Q: A phenylalanine sits in a loop of the target, a START domain-containing protein from Paramecium. A 93-residue minibinder is modelled against that loop and the nearby helices.

Target: MIQQENFTEQQIQQYDQQADQAIQQFQQILPLTPENKWELHSDKNGFKIHLRPDKDTGLNFSRGEGFLPYTIDQIMDVLNQVENAEKFDELCEKACLIQKIRDDLLIFYQRLKDMFIVVSGRDFVILQKRQKIGNQLWVVGKSIELASRPPVKGKVRGELKLGGWLLEEKEGGTQVIYMTWGDPKGNLPAKAVNFASSAQGQVVERLKKFMDQKHGKK

Starting binder: SSDLDAFENAVDGLKAGDDTFSFNVNDFDIDAIDVSDDYFEKLIKIFNKLKELLEDDEFFNSLSESQLSKAFKMNSFYNKIAKKYEKKKAAEQ

Structure prediction before any mutation:
Amino acid sequence: MIQQENFTEQQIQQYDQQADQAIQQFQQILPLTPENKWELHSDKNGFKIHLRPDKDTGLNFSRGEGFLPYTIDQIMDVLNQVENAEKFDELCEKACLIQKIRDDLLIFYQRLKDMFIVVSGRDFVILQKRQKIGNQLWVVGKSIELASRPPVKGKVRGELKLGGWLLEEKEGGTQVIYMTWGDPKGNLPAKAVNFASSAQGQVVERLKKFMDQKHGKK
Amino acid sequence: SSDLDAFENAVDGLKAGDDTFSFNVNDFDIDAIDVSDDYFEKLIKIFNKLKELLEDDEFFNSLSESQLSKAFKMNSFYNKIAKKYEKKKAAEQ
Repeated sequence: MIQQENFTEQQIQQYDQQADQAIQQFQQILPLTPENKWELHSDKNGFKIHLRPDKDTGLNFSRGEGFLPYTIDQIMDVLNQVENAEKFDELCEKACLIQKIRDDLLIFYQRLKDMFIVVSGRDFVILQKRQKIGNQLWVVGKSIELASRPPVKGKVRGELKLGGWLLEEKEGGTQVIYMTWGDPKGNLPAKAVNFASSAQGQVVERLKKFMDQKHGKK
Repeated sequence: SSDLDAFENAVDGLKAGDDTFSFNVNDFDIDAIDVSDDYFEKLIKIFNKLKELLEDDEFFNSLSESQLSKAFKMNSFYNKIAKKYEKKKAAEQ
């Protein structure tokens, strides 16, 4: 039986503080500055993928970006329904809301597909916060532990150290950046890690394709 | 069936190092496939060929990004059919 979460005010304040710290860290890591050491991996069809090695885990940060001819509100109509990730994120097998603590603070579950038969999919419990700053919306999350949500059988509990979206209002639409920094846990083949990093970077392009279909374009 | 032939041709292409074949799970009408016991047995034989290739570290590490994407989609095709078959078998009980 899955218990509903009943957080105390102190727990909510602690989550809010963790999420604020995550947003600050995300803001520091995301820019394409020399000190952040992002390396261009792909630049095709108006979408760029950058990767950054993570010396602590031997894995990669993944950063995808592109322009979507949709408003921030239209994009958030998609992203606020967390299960839509099943449609536009090629790695996502399942996503569902666990609890909406506030309009700007939520907890959701995400589970990734098994890869190449030999890599069990990972699952995550993610705390996410939204923060508007001028013409930008920052949507940033990290893994948390909930005793009521153990790993699903046959999956490995991963750790999203930091991940999310920057949505910036532009003329005619929105500039979108998606970044993930995670530890999938266990020993993974380098090719599988690199595939996942590239696929995570493709999420922005796949989101555009999903929204184009939803809005009758193409 | 043409979908099993396409799957097996894709696995054989991957083994041969062919980077020109295409395989996309969206090209198949999974809902329309009748997954009989005989069909599933044939599917498993093809899947086992794919499994042996991907479990070979040297082979796996030799794959291009394009070939890895195709292998991921072949695995997705199998998983969708297997889920449909398991659901069918559960309903028969």

How do they meet?

A: That phenylalanine, target F116, touches binder L54, F60, L68, A71 and F72. Its neighbour I117 lies against the binder's second and fourth helices. All structures and binding effects here are computed, with no experimental test behind them.

Q: In the first step, is the binder likely to gain or lose affinity with N61Q and A71W?

A: Likely to lose it. The backbone of N61 hydrogen-bonds to target K191, and A71 rests on target F116. The variant has no reliable pose. Tryptophan may crowd the loop, but neither edit can be blamed alone.

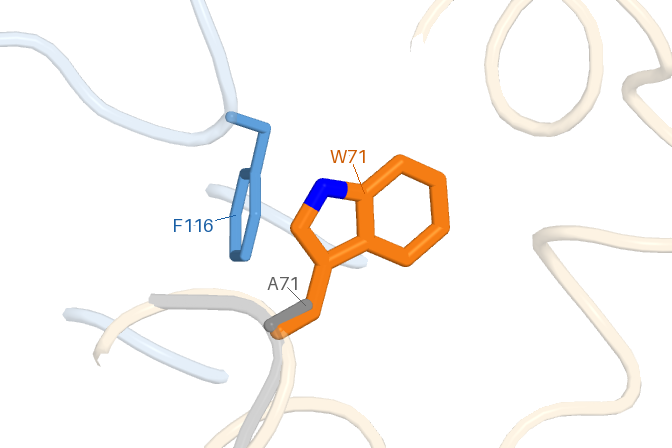
A71W beside target F116, with the old side chain gray, the new one orange and target residues blue. These views use one predicted model apiece and draw its polar contacts as dashes; a bond that most other predictions lack is treated as absent in the text.

Q: Is K51L, in helix 2, favourable or unfavourable for binding?

A: Strongly unfavourable, by prediction. K51 lies against target I117, and with leucine the model finds no convincing placement. That contact alone does not explain the loss.

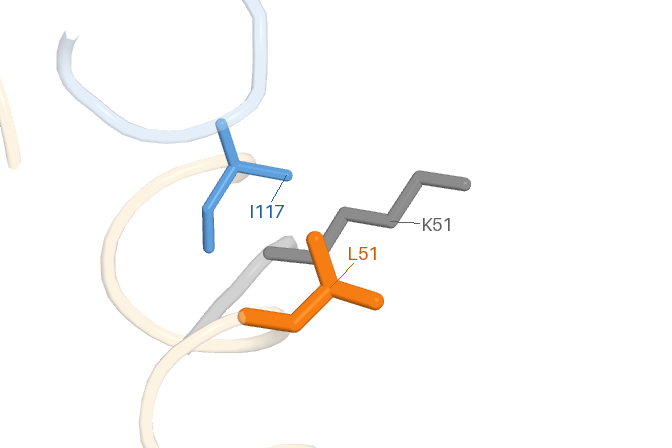
K51L beside target I117.

Q: Does E55D reduce the binder's hold?

A: Yes, the predicted hold is reduced. E55, in helix 2, only grazes target V118, so it is unclear why a shorter acid leaves the pose uncertain.

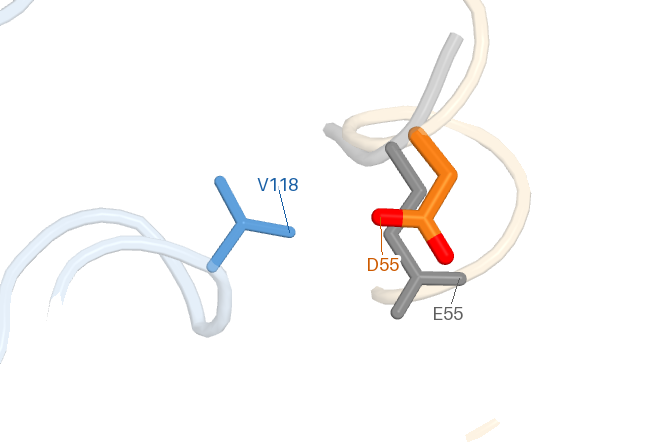
E55D near target V118.

Q: Is L54I with F60I expected to gain or lose affinity?

A: It likely loses a great deal. L54 covers target F116 and I117, while F60, in helix 3, meets target F116, P189 and K191. No dependable pose remains, perhaps because isoleucines, branching near the backbone, cannot fill the same space.

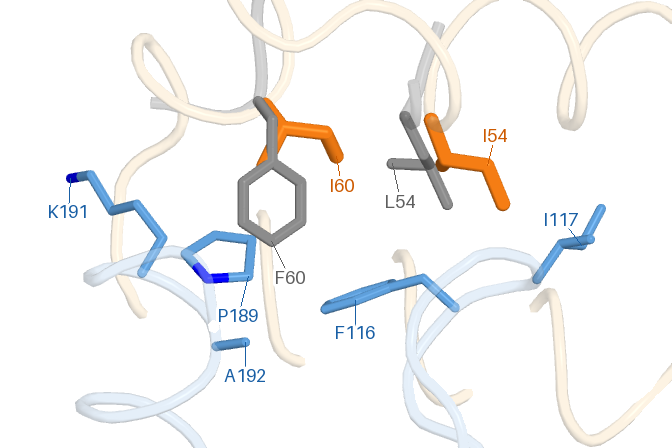
L54I and F60I with target F116, I117, P189, K191 and A192.

Q: Are F72H and N75Y, in helix 4, favourable together?

A: They are predicted to be very unfavourable, so the start remains the best design so far. F72 spans a patch including target L91, M115 and F195, and N75 touches target I117. The variant cannot be placed with confidence; histidine may be too polar, or tyrosine too large.

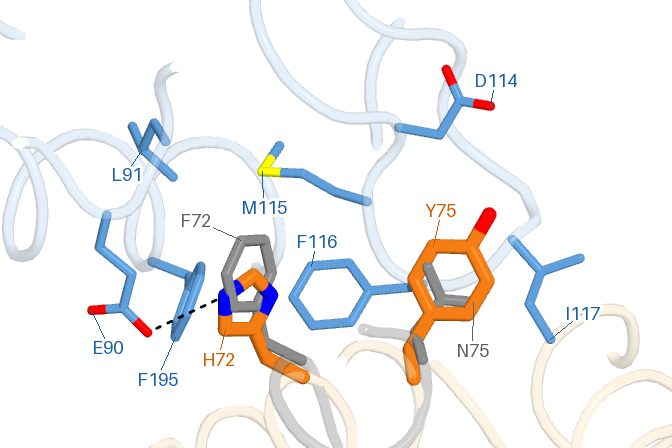
F72H and N75Y with target E90, L91, D114 to I117 and F195.

Q: Do L54E and N75T loosen the hold?

A: No, the modelled hold becomes much firmer, and both edits carry forward. E54 keeps leucine's contacts and adds hydrogen bonds to the backbone of target I117 and V118. Where asparagine touched I117, T75 lies along target D114 to I117 and bonds to the I117 backbone.

Elsewhere, binder N79 gains a bond to target D114 and L68 reaches target F195, while N61 loses its backbone bond and F72 leaves target F116. Satisfying the loop's polar backbone plausibly drives the gain, though this step cannot divide the credit.

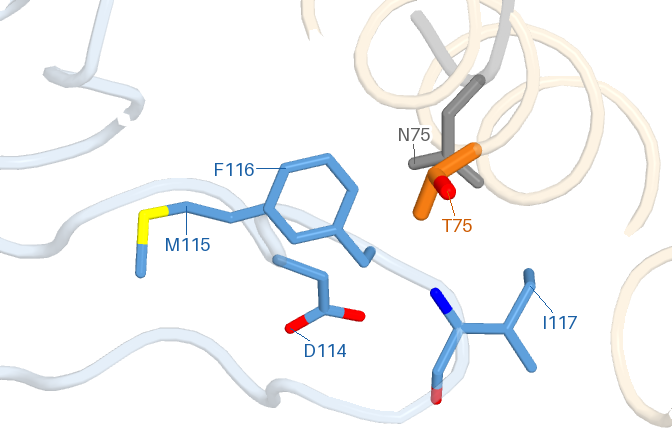
N75T with target D114, M115, F116 and I117.

Q: From that design, are N61Y and A71E predicted to raise or lower affinity?

A: They are predicted to lower it sharply. N61 touches target K191 and A71 touches target F116, but the variant has no trustworthy pose. Burying a charge against F116 is one possible cause, and tyrosine's bulk another.

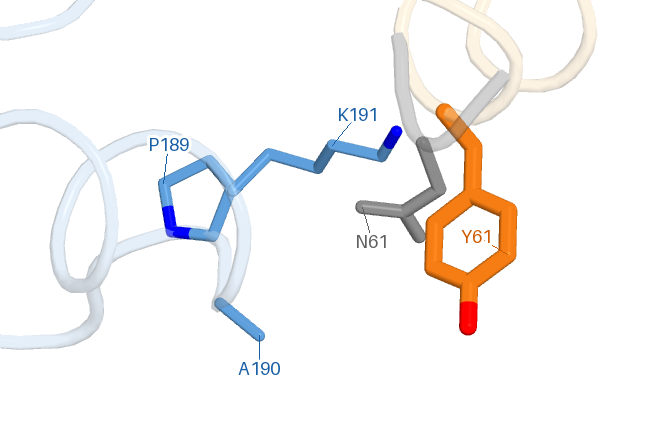
N61Y with target P189, A190 and K191.

Q: Is E54K with L68P favourable or unfavourable?

A: Highly unfavourable in the model, with no clear pose. Lysine cannot accept the hydrogen bonds that E54 does. Proline may also distort helix 4, where L68 meets target F116, K191 and F195.

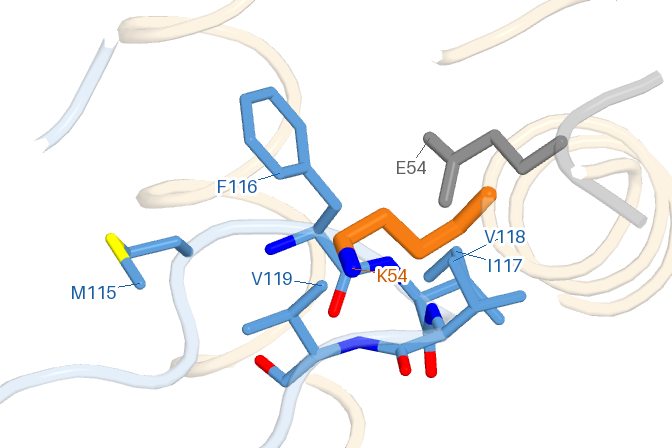
E54K laid onto the earlier design's pose, with target M115 to V119.

Q: Does E54M weaken the hold?

A: Yes, the predicted hold is far weaker. Methionine still touches target F116 and I117, but the backbone bonds vanish, and binder L68, A71 and T75 lose contacts. Nonpolar packing seems a poor substitute here.

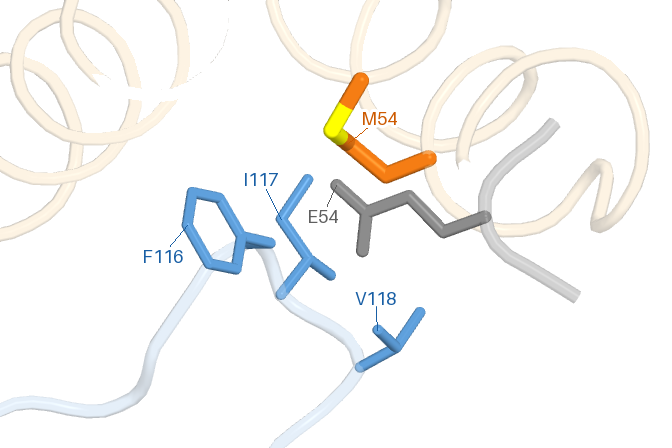
E54M with target F116, I117 and V118.

Q: Is T75I likely to gain or lose affinity?

A: Likely to lose a lot. Isoleucine keeps contact with target F116 and I117 but has no hydroxyl for the backbone bond. Binder E54 also lets go of target V118, suggesting that positions 54 and 75 support each other.

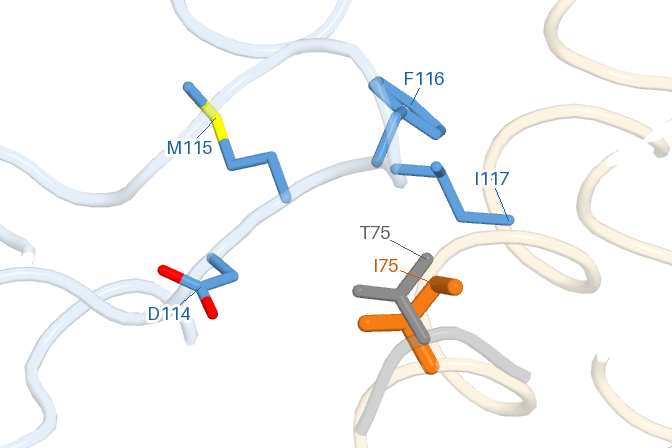
T75I with target D114 to I117.

Q: Does E54Q favour binding?

A: No, it is predicted to be strongly unfavourable. Glutamine bonds to the backbone of target I117 but not V118, and binder T75 loses its own bond. A carboxylate, with both oxygens able to accept from backbone NH groups, probably suits this loop better than an amide.

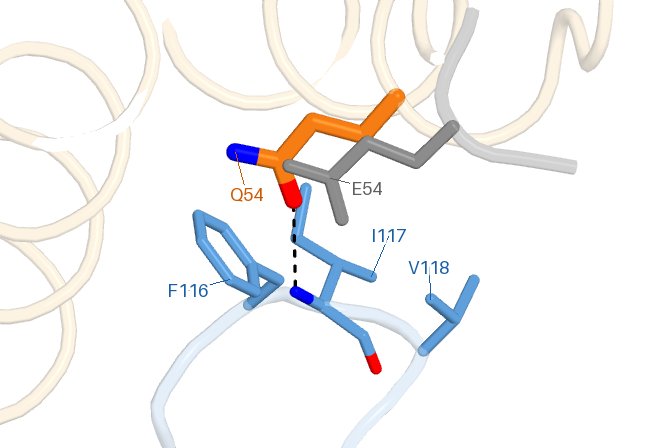
E54Q with target F116, I117 and V118.

Q: Does S22E reduce the hold?

A: No, the predicted hold is about the same. Neither residue makes steady contact with the target from this binder loop, and the edit is not kept.

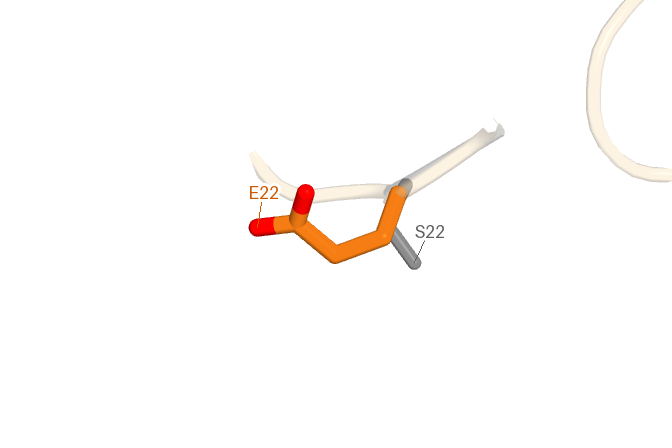
S22E, with no target residue close enough to draw.

Q: Which way does predicted affinity go with F60Y and T75Y?

A: Likely far down, and the pose becomes uncertain. F60 sits among target F116, P189, K191 and A192, where an added hydroxyl may not fit. Tyrosine at 75 probably cannot reproduce threonine's close backbone bond.

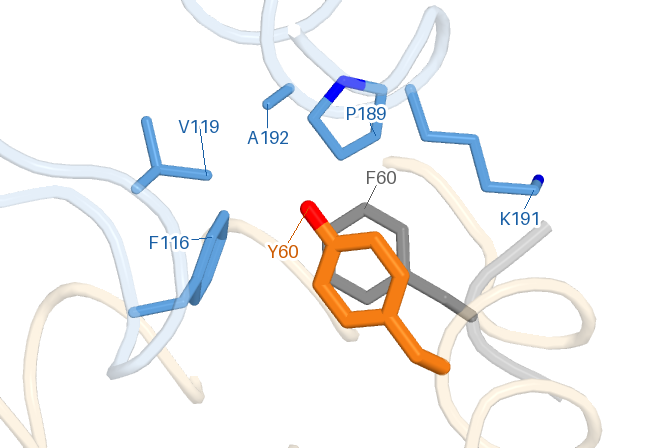
F60Y with target F116, V119, P189, K191 and A192.

Q: Is F72D favourable or unfavourable?

A: Very unfavourable, by prediction, leaving no reliable placement. F72 contacts target E90, L91, K113, M115 and F195. Aspartate would strip the cover from the nonpolar residues and might repel E90.

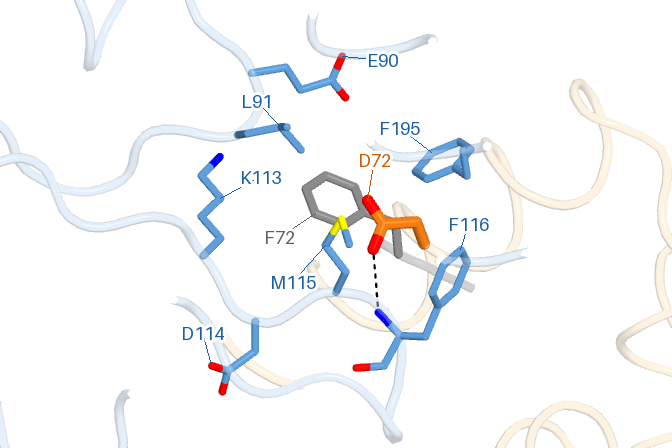
F72D with target E90, L91, K113 to F116 and F195.

Q: Does S76Q loosen the hold?

A: No, the predicted hold becomes firmer, making this the best design so far. Serine has no lasting contact, whereas glutamine reaches from helix 4 to target K113 and hydrogen-bonds to the backbone of target D114. That apparently outweighs binder F72 losing touch with K113.

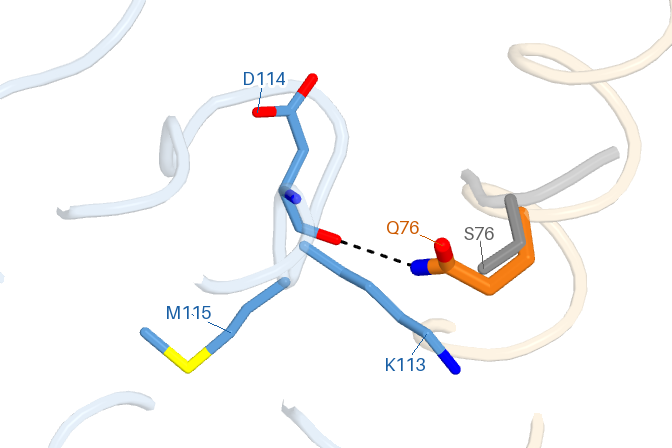
S76Q with target K113, D114 and M115.

Q: Is E54D likely to gain or lose affinity?

A: Likely to lose heavily. Aspartate keeps the bond to target I117 but loses the V118 bond and F116 contact, and binder T75 loses its backbone bond. The charge is unchanged, so reach appears to matter too.

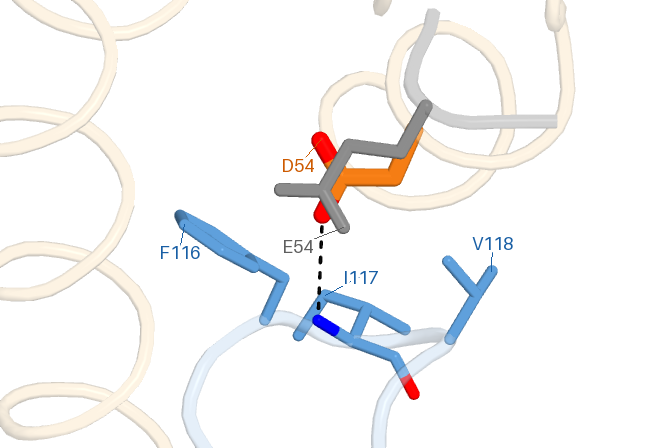
E54D with target F116, I117 and V118.

Q: Are L50F and E54L favourable together?

A: They are computed to be highly unfavourable. F50 touches target I117 as leucine did, while L54 lacks glutamate's backbone bonds. Binder N61 and F72 regain earlier contacts, but T75 loses some. The other edits at 54 point to E54L as the likelier cause, though L50F is not isolated.

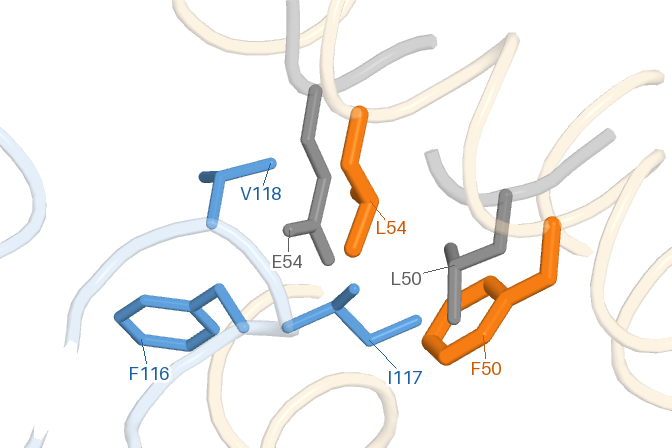
E54L and L50F with target F116, I117 and V118.

Q: Do F47K and S69Q reduce the hold?

A: No, the modelled hold becomes firmer, and both are kept. K47, in helix 2, touches target I117 as phenylalanine did. S69 only brushes target F195, whereas Q69 rests against it and hydrogen-bonds to target E90. Binder Y78 also reaches target I117. The new contacts may explain the gain, but each edit's share is unknown.

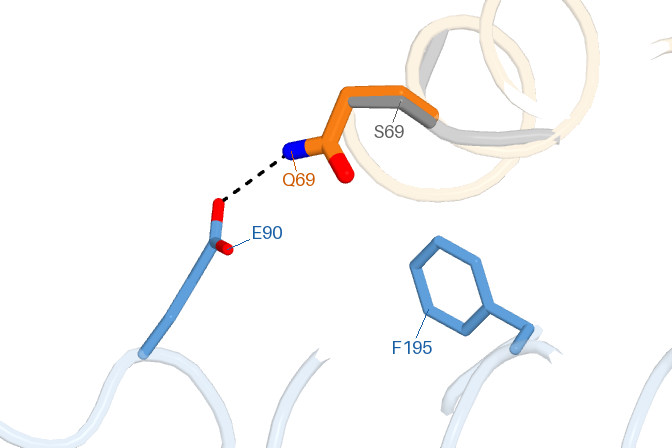
S69Q with target E90 and F195.

Q: Which design comes out best overall?

A: The one carrying F47K, L54E, S69Q, N75T and S76Q. It has a confidently modelled interface and is predicted to bind far better than the start.

Final binder: SSDLDAFENAVDGLKAGDDTFSFNVNDFDIDAIDVSDDYFEKLIKIKNKLKELEEDDEFFNSLSESQLQKAFKMTQFYNKIAKKYEKKKAAEQ

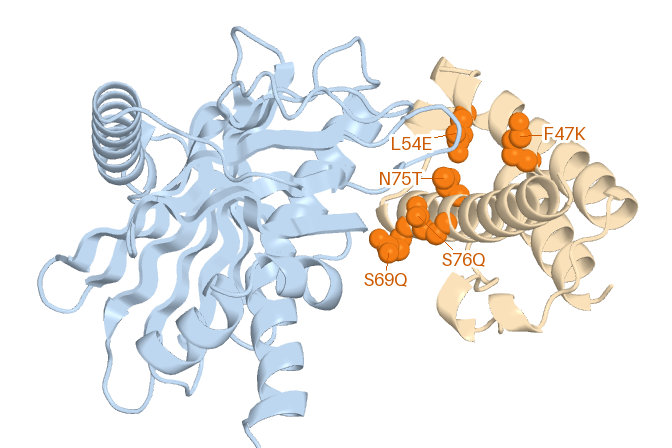
The final complex, with the target pale blue, the binder pale orange and side chains that differ from the start as orange spheres.

Q: What does this target want from a binder?

A: The predictions favour hydrogen bonds to the backbone of the target loop from D114 to V118. On the binder, that means glutamate at 54, threonine at 75 and glutamine at 76. Around them they favour nonpolar packing: F60, L68 and a small A71 against target F116, and F72 across target L91, M115 and F195. Binder K51 and E55 are best retained, and K47 with Q69 helps as a pair.

They argue against shortening or neutralising the acid at 54, removing the hydroxyl at 75, or putting an acid at 72. Bulk at 71 or 75, charge at 71 and proline in helix 4 also look risky, though that evidence comes only from paired edits.